The binder covers a mostly helical surface on an ArsR-family DNA-binding transcriptional regulator from Rhizobium. A helix and loop in the target's N-terminal half and a helix near its C-terminus present a band of hydrophobic side chains, with polar and charged residues around the rim.

Target sequence: MEISDLNSSKNVDASIDNDFRARLKNSAKLLSNLANETRLRTIYLLASRGEMFVGELVSEIGISQSALSQHLAKLREAGIIATRRDAQKHFYSLQHDWMRDLLTALDAVYTRNLPQT

The starting design is a 94-residue minibinder: SVKKEIKAAKKTIKKQVKEIKKDMKKDKDRKAADKFVKRLDEFVDKYPNSEDALIMLLLIIDVLEQVLENGITPYKEIFEMLEDALDEFEKDAQ

Co-folded model of the target and the binder:
């Protein structure tokens, strides 16, 4: 959703300020973070199943826990996922509901513009 | 194949940029669009078979579709943001 809101401004010259520049910088980081197969698959799992324990993510993604933890850290630092600790277990969930809308849009873009005429 | 899909996505993006340029009135916006296209070519040349790069291109297509659908926008700033996203991608890939 944040990406889809980039074009909401009607006042082109007056829209350049510090807050606007901060939103654009965040959008660039978001795009870079989403442009990774492992991280995108993680987001899809969290969107479809809700909150998940790290062990469940490791099982579904099929990479080492150390490698997955590095991806989860990137997603958390970017504000894409939230973490919750319950005793010794770490749980992960999507930070924002609009991420599901973004995933739907990405699937539509793929279908419309690739593998078909 | 990923390589074929990346080539197709690049073509789509270039078509979108061409359409967006029809609505541009300022030289700074046209220059930013041209600079982005050059940066896009360099990006695709560097990552011709990367699934991650394909995902980035699909995200760019989505952004540009919304620019086209919603009319006049801060064009220069949007293209600069897309270049920044490509730069951030390469930083993480290194």
């Amino acid at each position: 959703m944040e990406i889809s809101d980039l074009n909401s401004s009607k006042n082109v010259d007056a829209s350049i300020d510090n807050d606007f520049r901060a939103r654009l910088k965040n959008s660039a980081k978001l795009l870079s973070n989403l442009a990774n197969e492992t991280r995108l698959r993680t987001i899809y799992l969290l969107a479809s199943r809700g909150e998940m324990f790290v062990g469940e993510l490791v099982s579904e993604i099929g990479i080492s826990q150390s490698a997955l933890s590095q991806h989860l850290a990137k997603l958390r630092e970017a504000g894409i996922i939230a973490t919750r600790r319950d005793a010794q277990k770490h749980f992960y969930s999507l930070q924002h509901d609009w991420m599901r809308d973004l995933l739907t849009a990405l699937d539509a873009v793929y279908t419309r513009n690739l593998p078909q005429t | 194949s990923v390589k074929k899909e990346i080539k197709a996505a690049k073509k789509t993006i270039k078509k979108q940029v061409k359409e967006i340029k029809k609505d541009m009135k300022k030289d700074k916006d046209r220059k930013a669009a041209d600079k982005f296209v050059k940066r896009l070519d360099e990006f695709v040349d560097k990552y011709p078979n990367s699934e991650d790069a394909l995902i980035m291109l699909l995200l760019i297509i989505d952004v540009l579709e919304q620019v086209l659908e919603n009319g006049i926008t801060p064009y220069k700033e949007i293209f600069e943001m897309l270049e920044d996203a490509l730069d951030e991608f390469e930083k993480d890939a290194q």

All structures and outcomes here are model predictions, not experimental results. The binder meets the target mainly through helices 3 and 4, with helix 1 reaching the C-terminal end. Each trial is made on the best design so far, the working design, and compared with it. Mutations always refer to the binder.

The first trial models E5M, L58E and E77M, which together appear to impair binding severely. Position 5 loses its hydrogen bond to target Y110, position 58 no longer packs against target V109, Y110 and L114, and the binder shifts. M77 keeps the glutamate's partners. A charge facing a hydrophobic patch at 58 is a likely culprit, though it is not tested alone.

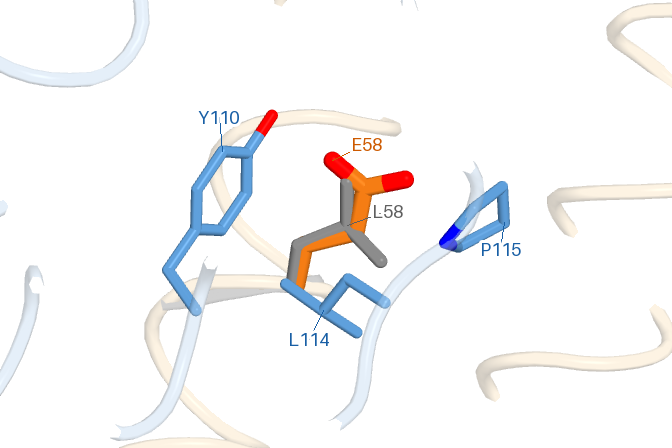
L58E near target Y110, L114 and P115, with the old binder laid onto the new pose (old side chain gray, new orange, target residues blue). The close-ups each come from a single predicted structure, whose polar contacts are dashed; the discussion ignores those that don't recur across predictions.

With E77L and I78L, both in helix 4, predicted binding is weaker than the working design's. L77 lies against target F20 and L24 as the glutamate did, and neither residue at 78 makes steady contact. Binder V63 loses target I3, but the contacts offer little explanation.

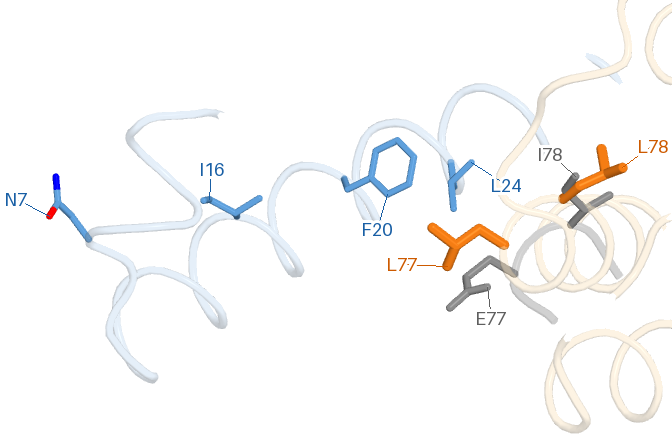
E77L and I78L with target N7, I16, F20 and L24.

The combination L59V, E65L and I72Q badly compromises predicted affinity. In helix 3, L59 reaches target L31, L34, A35 and L106, whereas the shorter valine retains only L31 and L106. L65 gives up a salt bridge to target R112 and a hydrogen bond to N113, while position 72 has little contact to lose. The thinner packing and lost charge pair may both matter.

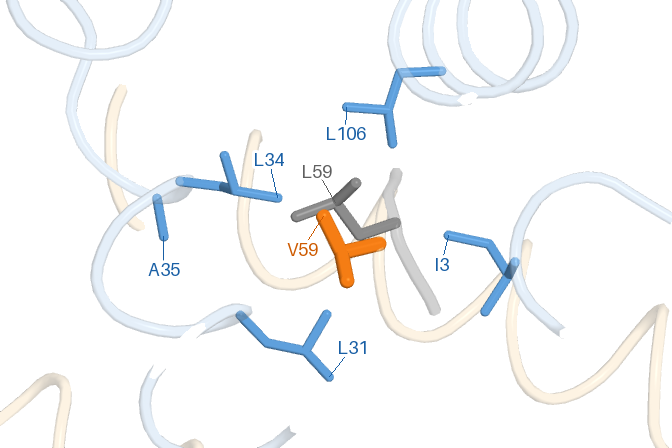
L59V with target I3, L31, L34, A35 and L106.

Modeled binding under E5Q and T12I, both in helix 1, is improved. Q5 keeps the hydrogen bond to target Y110, adds packing against P115 and bonds to the P115 backbone. An amide can donate hydrogen bonds where a carboxylate cannot, which may help here. I12 rests on target N113 as threonine did. Both mutations enter the working design, and their shares of the gain are unknown.

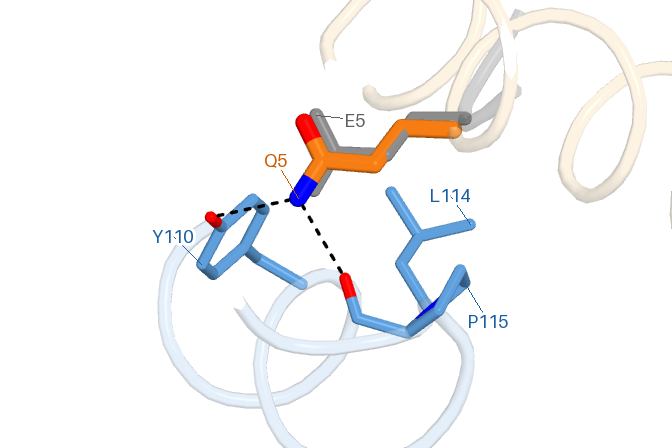
E5Q with target Y110, L114 and P115.

Next come L58F, L59A and D62W in helix 3, which appear to weaken binding. F58 keeps the leucine's partners, and W62 spreads over target L102, A105, L106 and V109. However, A59 only grazes target L31 and L106, and binder Q5 loses both hydrogen bonds. The added aromatic surface seemingly cannot make up for that.

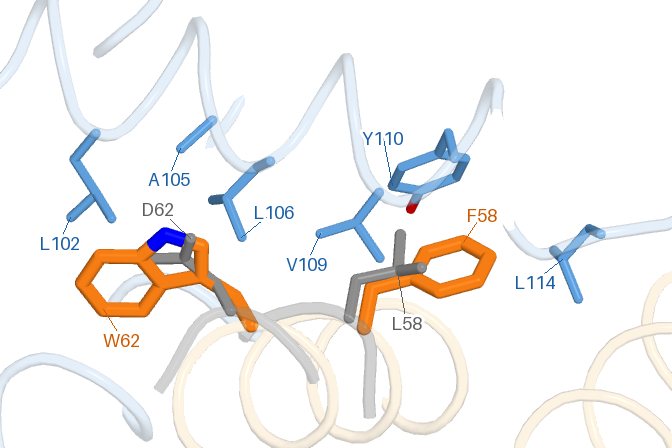
L58F and D62W with target L102, A105, L106, V109, Y110 and L114.

The D52N variant has weaker computed binding than the working design. Near the start of helix 3, D52 hydrogen-bonds to target N36 and to the backbone of E37. Asparagine keeps the packing and the backbone bond but loses the bond to N36, suggesting that this loop prefers a carboxylate's two acceptor oxygens.

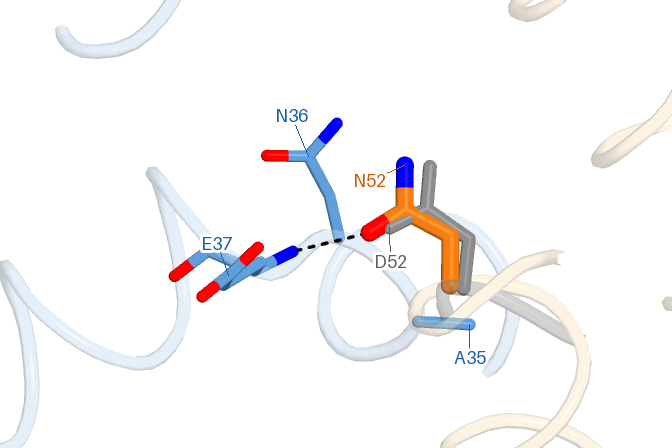
D52N with target A35, N36 and E37.

The neighboring mutation E51S boosts predicted affinity. E51 puts a negative charge close to target E37, while the small, neutral serine hydrogen-bonds to it. Binder I55 also picks up target N36. Trading repulsion for a hydrogen bond is the natural explanation, and S51 joins the working design.

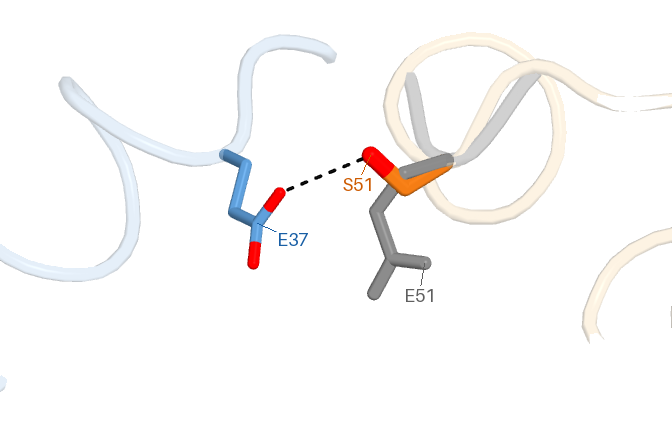
E51S with target E37.

Under N49D, modeled binding is essentially preserved. This loop position has no steady target contact with either side chain, which fits the lack of effect. The working design keeps N49.

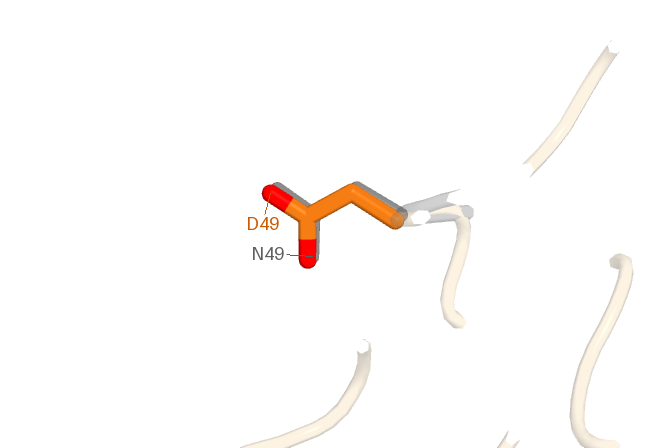
N49D, with no target residue close enough to draw.

Pairing D52N with A93Q appears to impair binding. Position 93 in helix 4 makes no steady contact, and N52 again lacks the hydrogen bond to target N36. Asparagine does remove a negative charge near target E37, but that relief seems to be worth less than the lost bond.

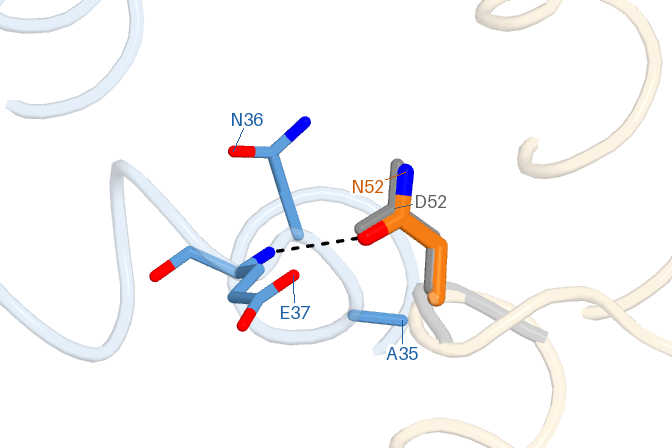
D52N with target A35, N36 and E37.

For L82K in helix 4, predicted binding falls below the working design's. The leucine only brushes target L31, whereas lysine packs against it and bonds to the backbone of L24 and K25. Nearby contacts rearrange, with binder V63 and Q66 leaving target I3 and binder P74 leaving F20. The new bonds may come at the expense of that hydrophobic packing.

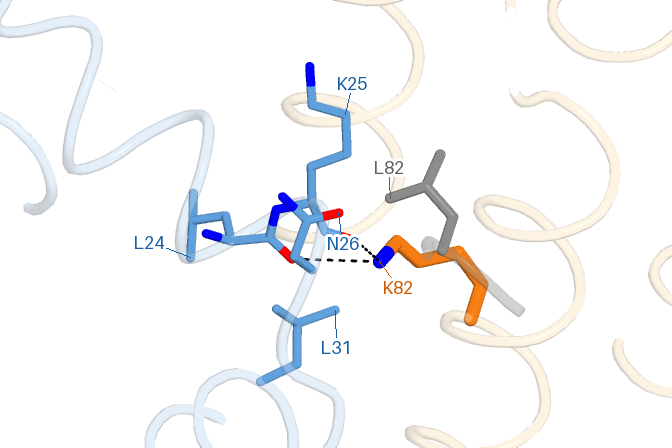
L82K with target L24, K25, N26 and L31.

Together, Q5M and I55M sharply reduce predicted affinity. M5 touches target L114 and T117, but the hydrogen bonds to Y110 and P115 are gone. In helix 3, M55 holds target A35 and L40 while losing N36 and E37. Methionine seems to replace neither the polar tip of glutamine nor the branched shape of isoleucine, though the two costs cannot be separated.

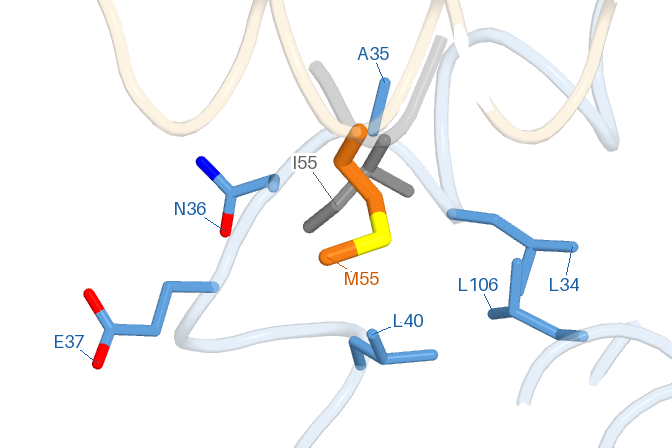
I55M with target L34, A35, N36, E37, L40 and L106.

With K26N and M81F, computed binding is impaired. Loop position 26 stays off the interface. In helix 4, F81 meets the same target residues as methionine (L24, S27, A28 and L31), but binder P74 loses target F20. A rigid ring may fit less easily, although the contacts leave the cause unclear.

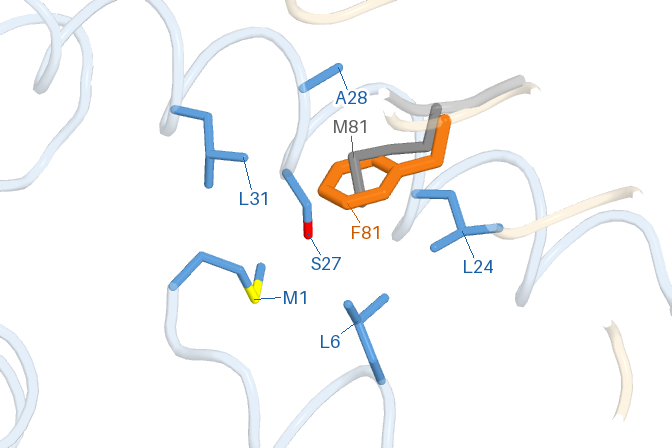
M81F with target M1, L6, L24, S27, A28 and L31.

Modeling K26Y, E65K and M81K suggests weaker binding. Y26 makes no steady contact. K65 replaces the salt bridge to target R112 with a like charge, and K81 abandons the methionine's largely hydrophobic site for target N26. Either lysine could account for the decline.

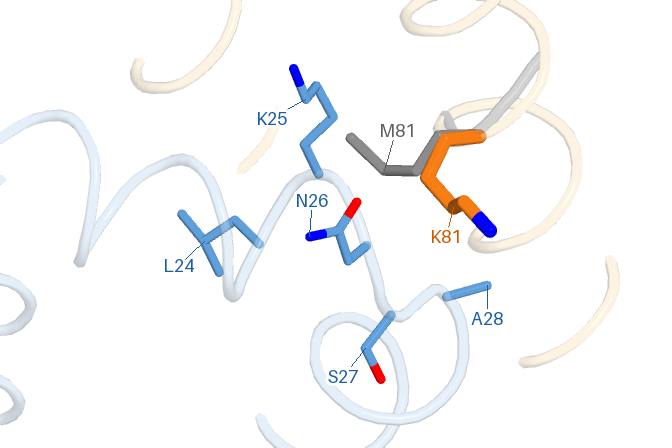
M81K near target L24, K25, N26, S27 and A28, with the old binder laid onto the new pose.

The variant carrying M56Q, L58F and D62N is predicted to bind far more weakly than the working design. Q56 keeps target A35 but loses L31 and S32, F58 loses L114, and N62 packs only against V109. Binder Q5 drops both hydrogen bonds, as it did in the earlier L58F trial, so the larger ring may be crowding that corner.

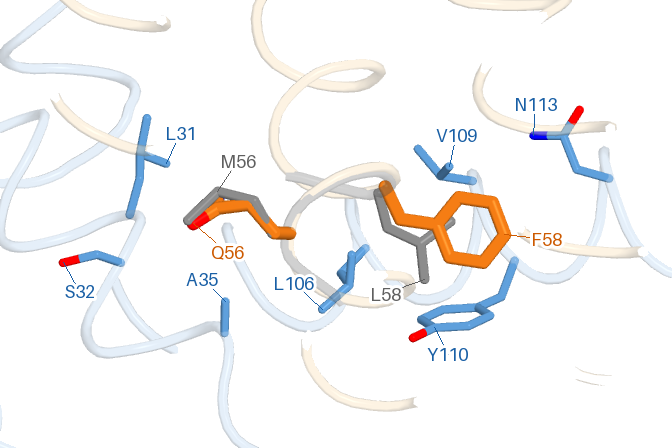
L58F and M56Q with target L31, S32, A35, L106, V109, Y110 and N113.

The set Q5W, D62Y and M81I severely compromises expected affinity. W5 covers target Y110, L114, P115 and T117 without glutamine's hydrogen bonds. Y62 settles on target L102 and A105, while I81 retains only L24 from the methionine's site. The aromatic packing apparently does not offset the lost bonds and shorter reach.

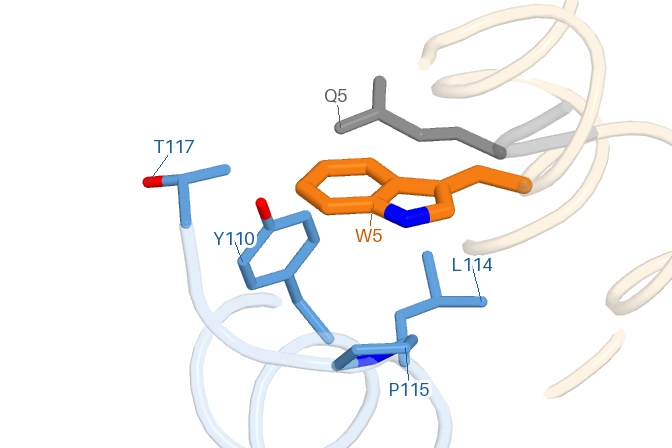
Q5W with target Y110, L114, P115 and T117.

Under A85F and E88N in helix 4, predicted binding is greatly impaired. Beforehand, A85 sits against target A28 and L31, and E88 against K29 with a backbone hydrogen bond to S32. The variant yields no reliable bound structure, so its contacts cannot be read. Phenylalanine may simply be too large where the helices approach so closely.

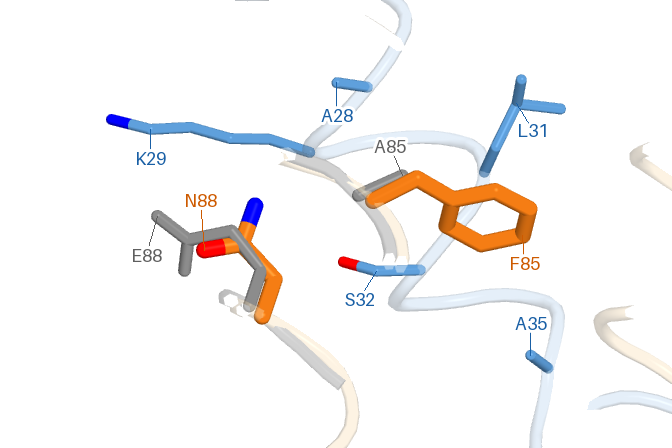
A85F and E88N with target A28, K29, L31, S32 and A35.

Modeled alone, L59I appears to weaken binding. Isoleucine reaches the same target residues as leucine, yet binder M56 and A85 both lose target L31. Branching closer to the backbone may disturb the surrounding packing, so shape seems to matter here as well as hydrophobicity.

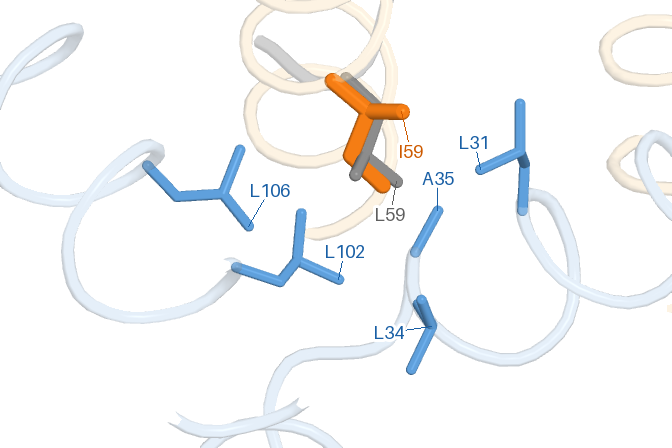
L59I with target L31, L34, A35, L102 and L106.

With I61S, E65S and E88Q, computed binding is far below the working design's. S61 keeps little of isoleucine's contact with target V109, and S65 loses the salt bridge to R112. Q88 leaves target K29 and only skims S32, which also loses its hydrogen bond to the binder's F89 backbone. The losses span two helices and probably add up.

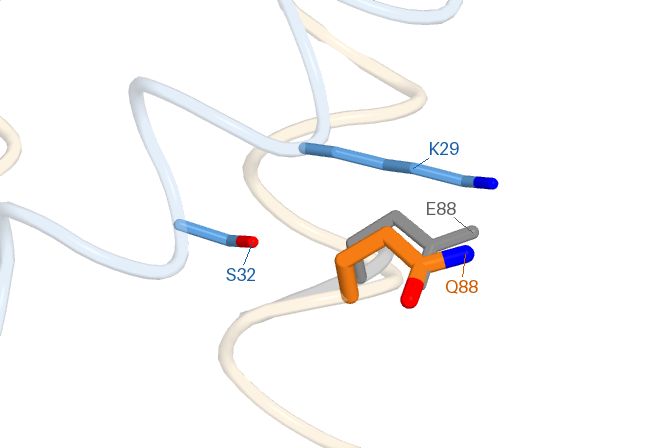
E88Q with target K29 and S32.

The combination N49D, D62L and E88L raises predicted affinity. D49 still makes no steady contact. L62 packs against target A105 and V109, which aspartate only grazes, and L88 lies across target A28, K29 and S32, giving up the backbone hydrogen bond. A few contacts lapse elsewhere. Since N49D alone changes little, the gain probably comes from one or both leucines covering nonpolar surface. All three mutations are kept.

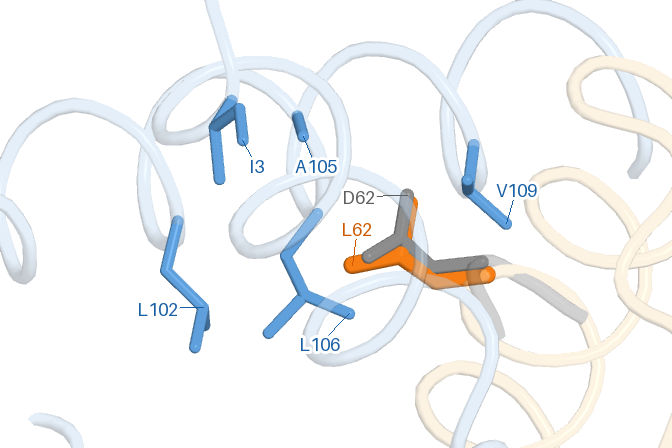
D62L with target I3, L102, A105, L106 and V109.

That makes the best design overall the one with E5Q, T12I, N49D, E51S, D62L and E88L. Its interface is modeled confidently, and it is predicted to bind far better than the start.

Final sequence: SVKKQIKAAKKIIKKQVKEIKKDMKKDKDRKAADKFVKRLDEFVDKYPDSSDALIMLLLIILVLEQVLENGITPYKEIFEMLEDALDLFEKDAQ

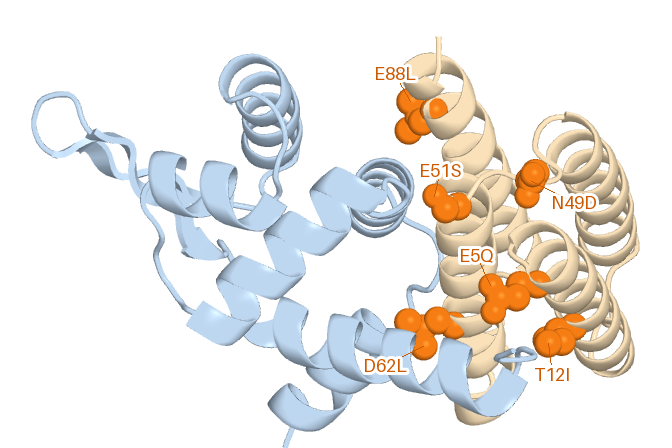
The final complex, with the target pale blue, the binder pale orange and side chains that differ from the start as orange spheres.

For this target, the predictions favor a closely fitted aliphatic center. Binder L59, I55, M56, M81 and a small A85 cover the region from target L24 to L40, while L58, I61 and L62 cover the helix bearing A105, V109 and Y110. L88 extends the packing along target A28 to S32. At the rim, they favor specific polar partners: Q5 for target Y110 and the P115 backbone, neutral S51 for E37, D52 for N36, and E65 for R112.

The clearest things to avoid, from single mutations, are glutamate at 51, asparagine at 52, isoleucine at 59 and lysine at 82. Combined mutations also argue, less directly, against charges at 58 or 81, shorter side chains at 59, aromatic rings in the packed center, and giving up the polar contacts at 5 or 65.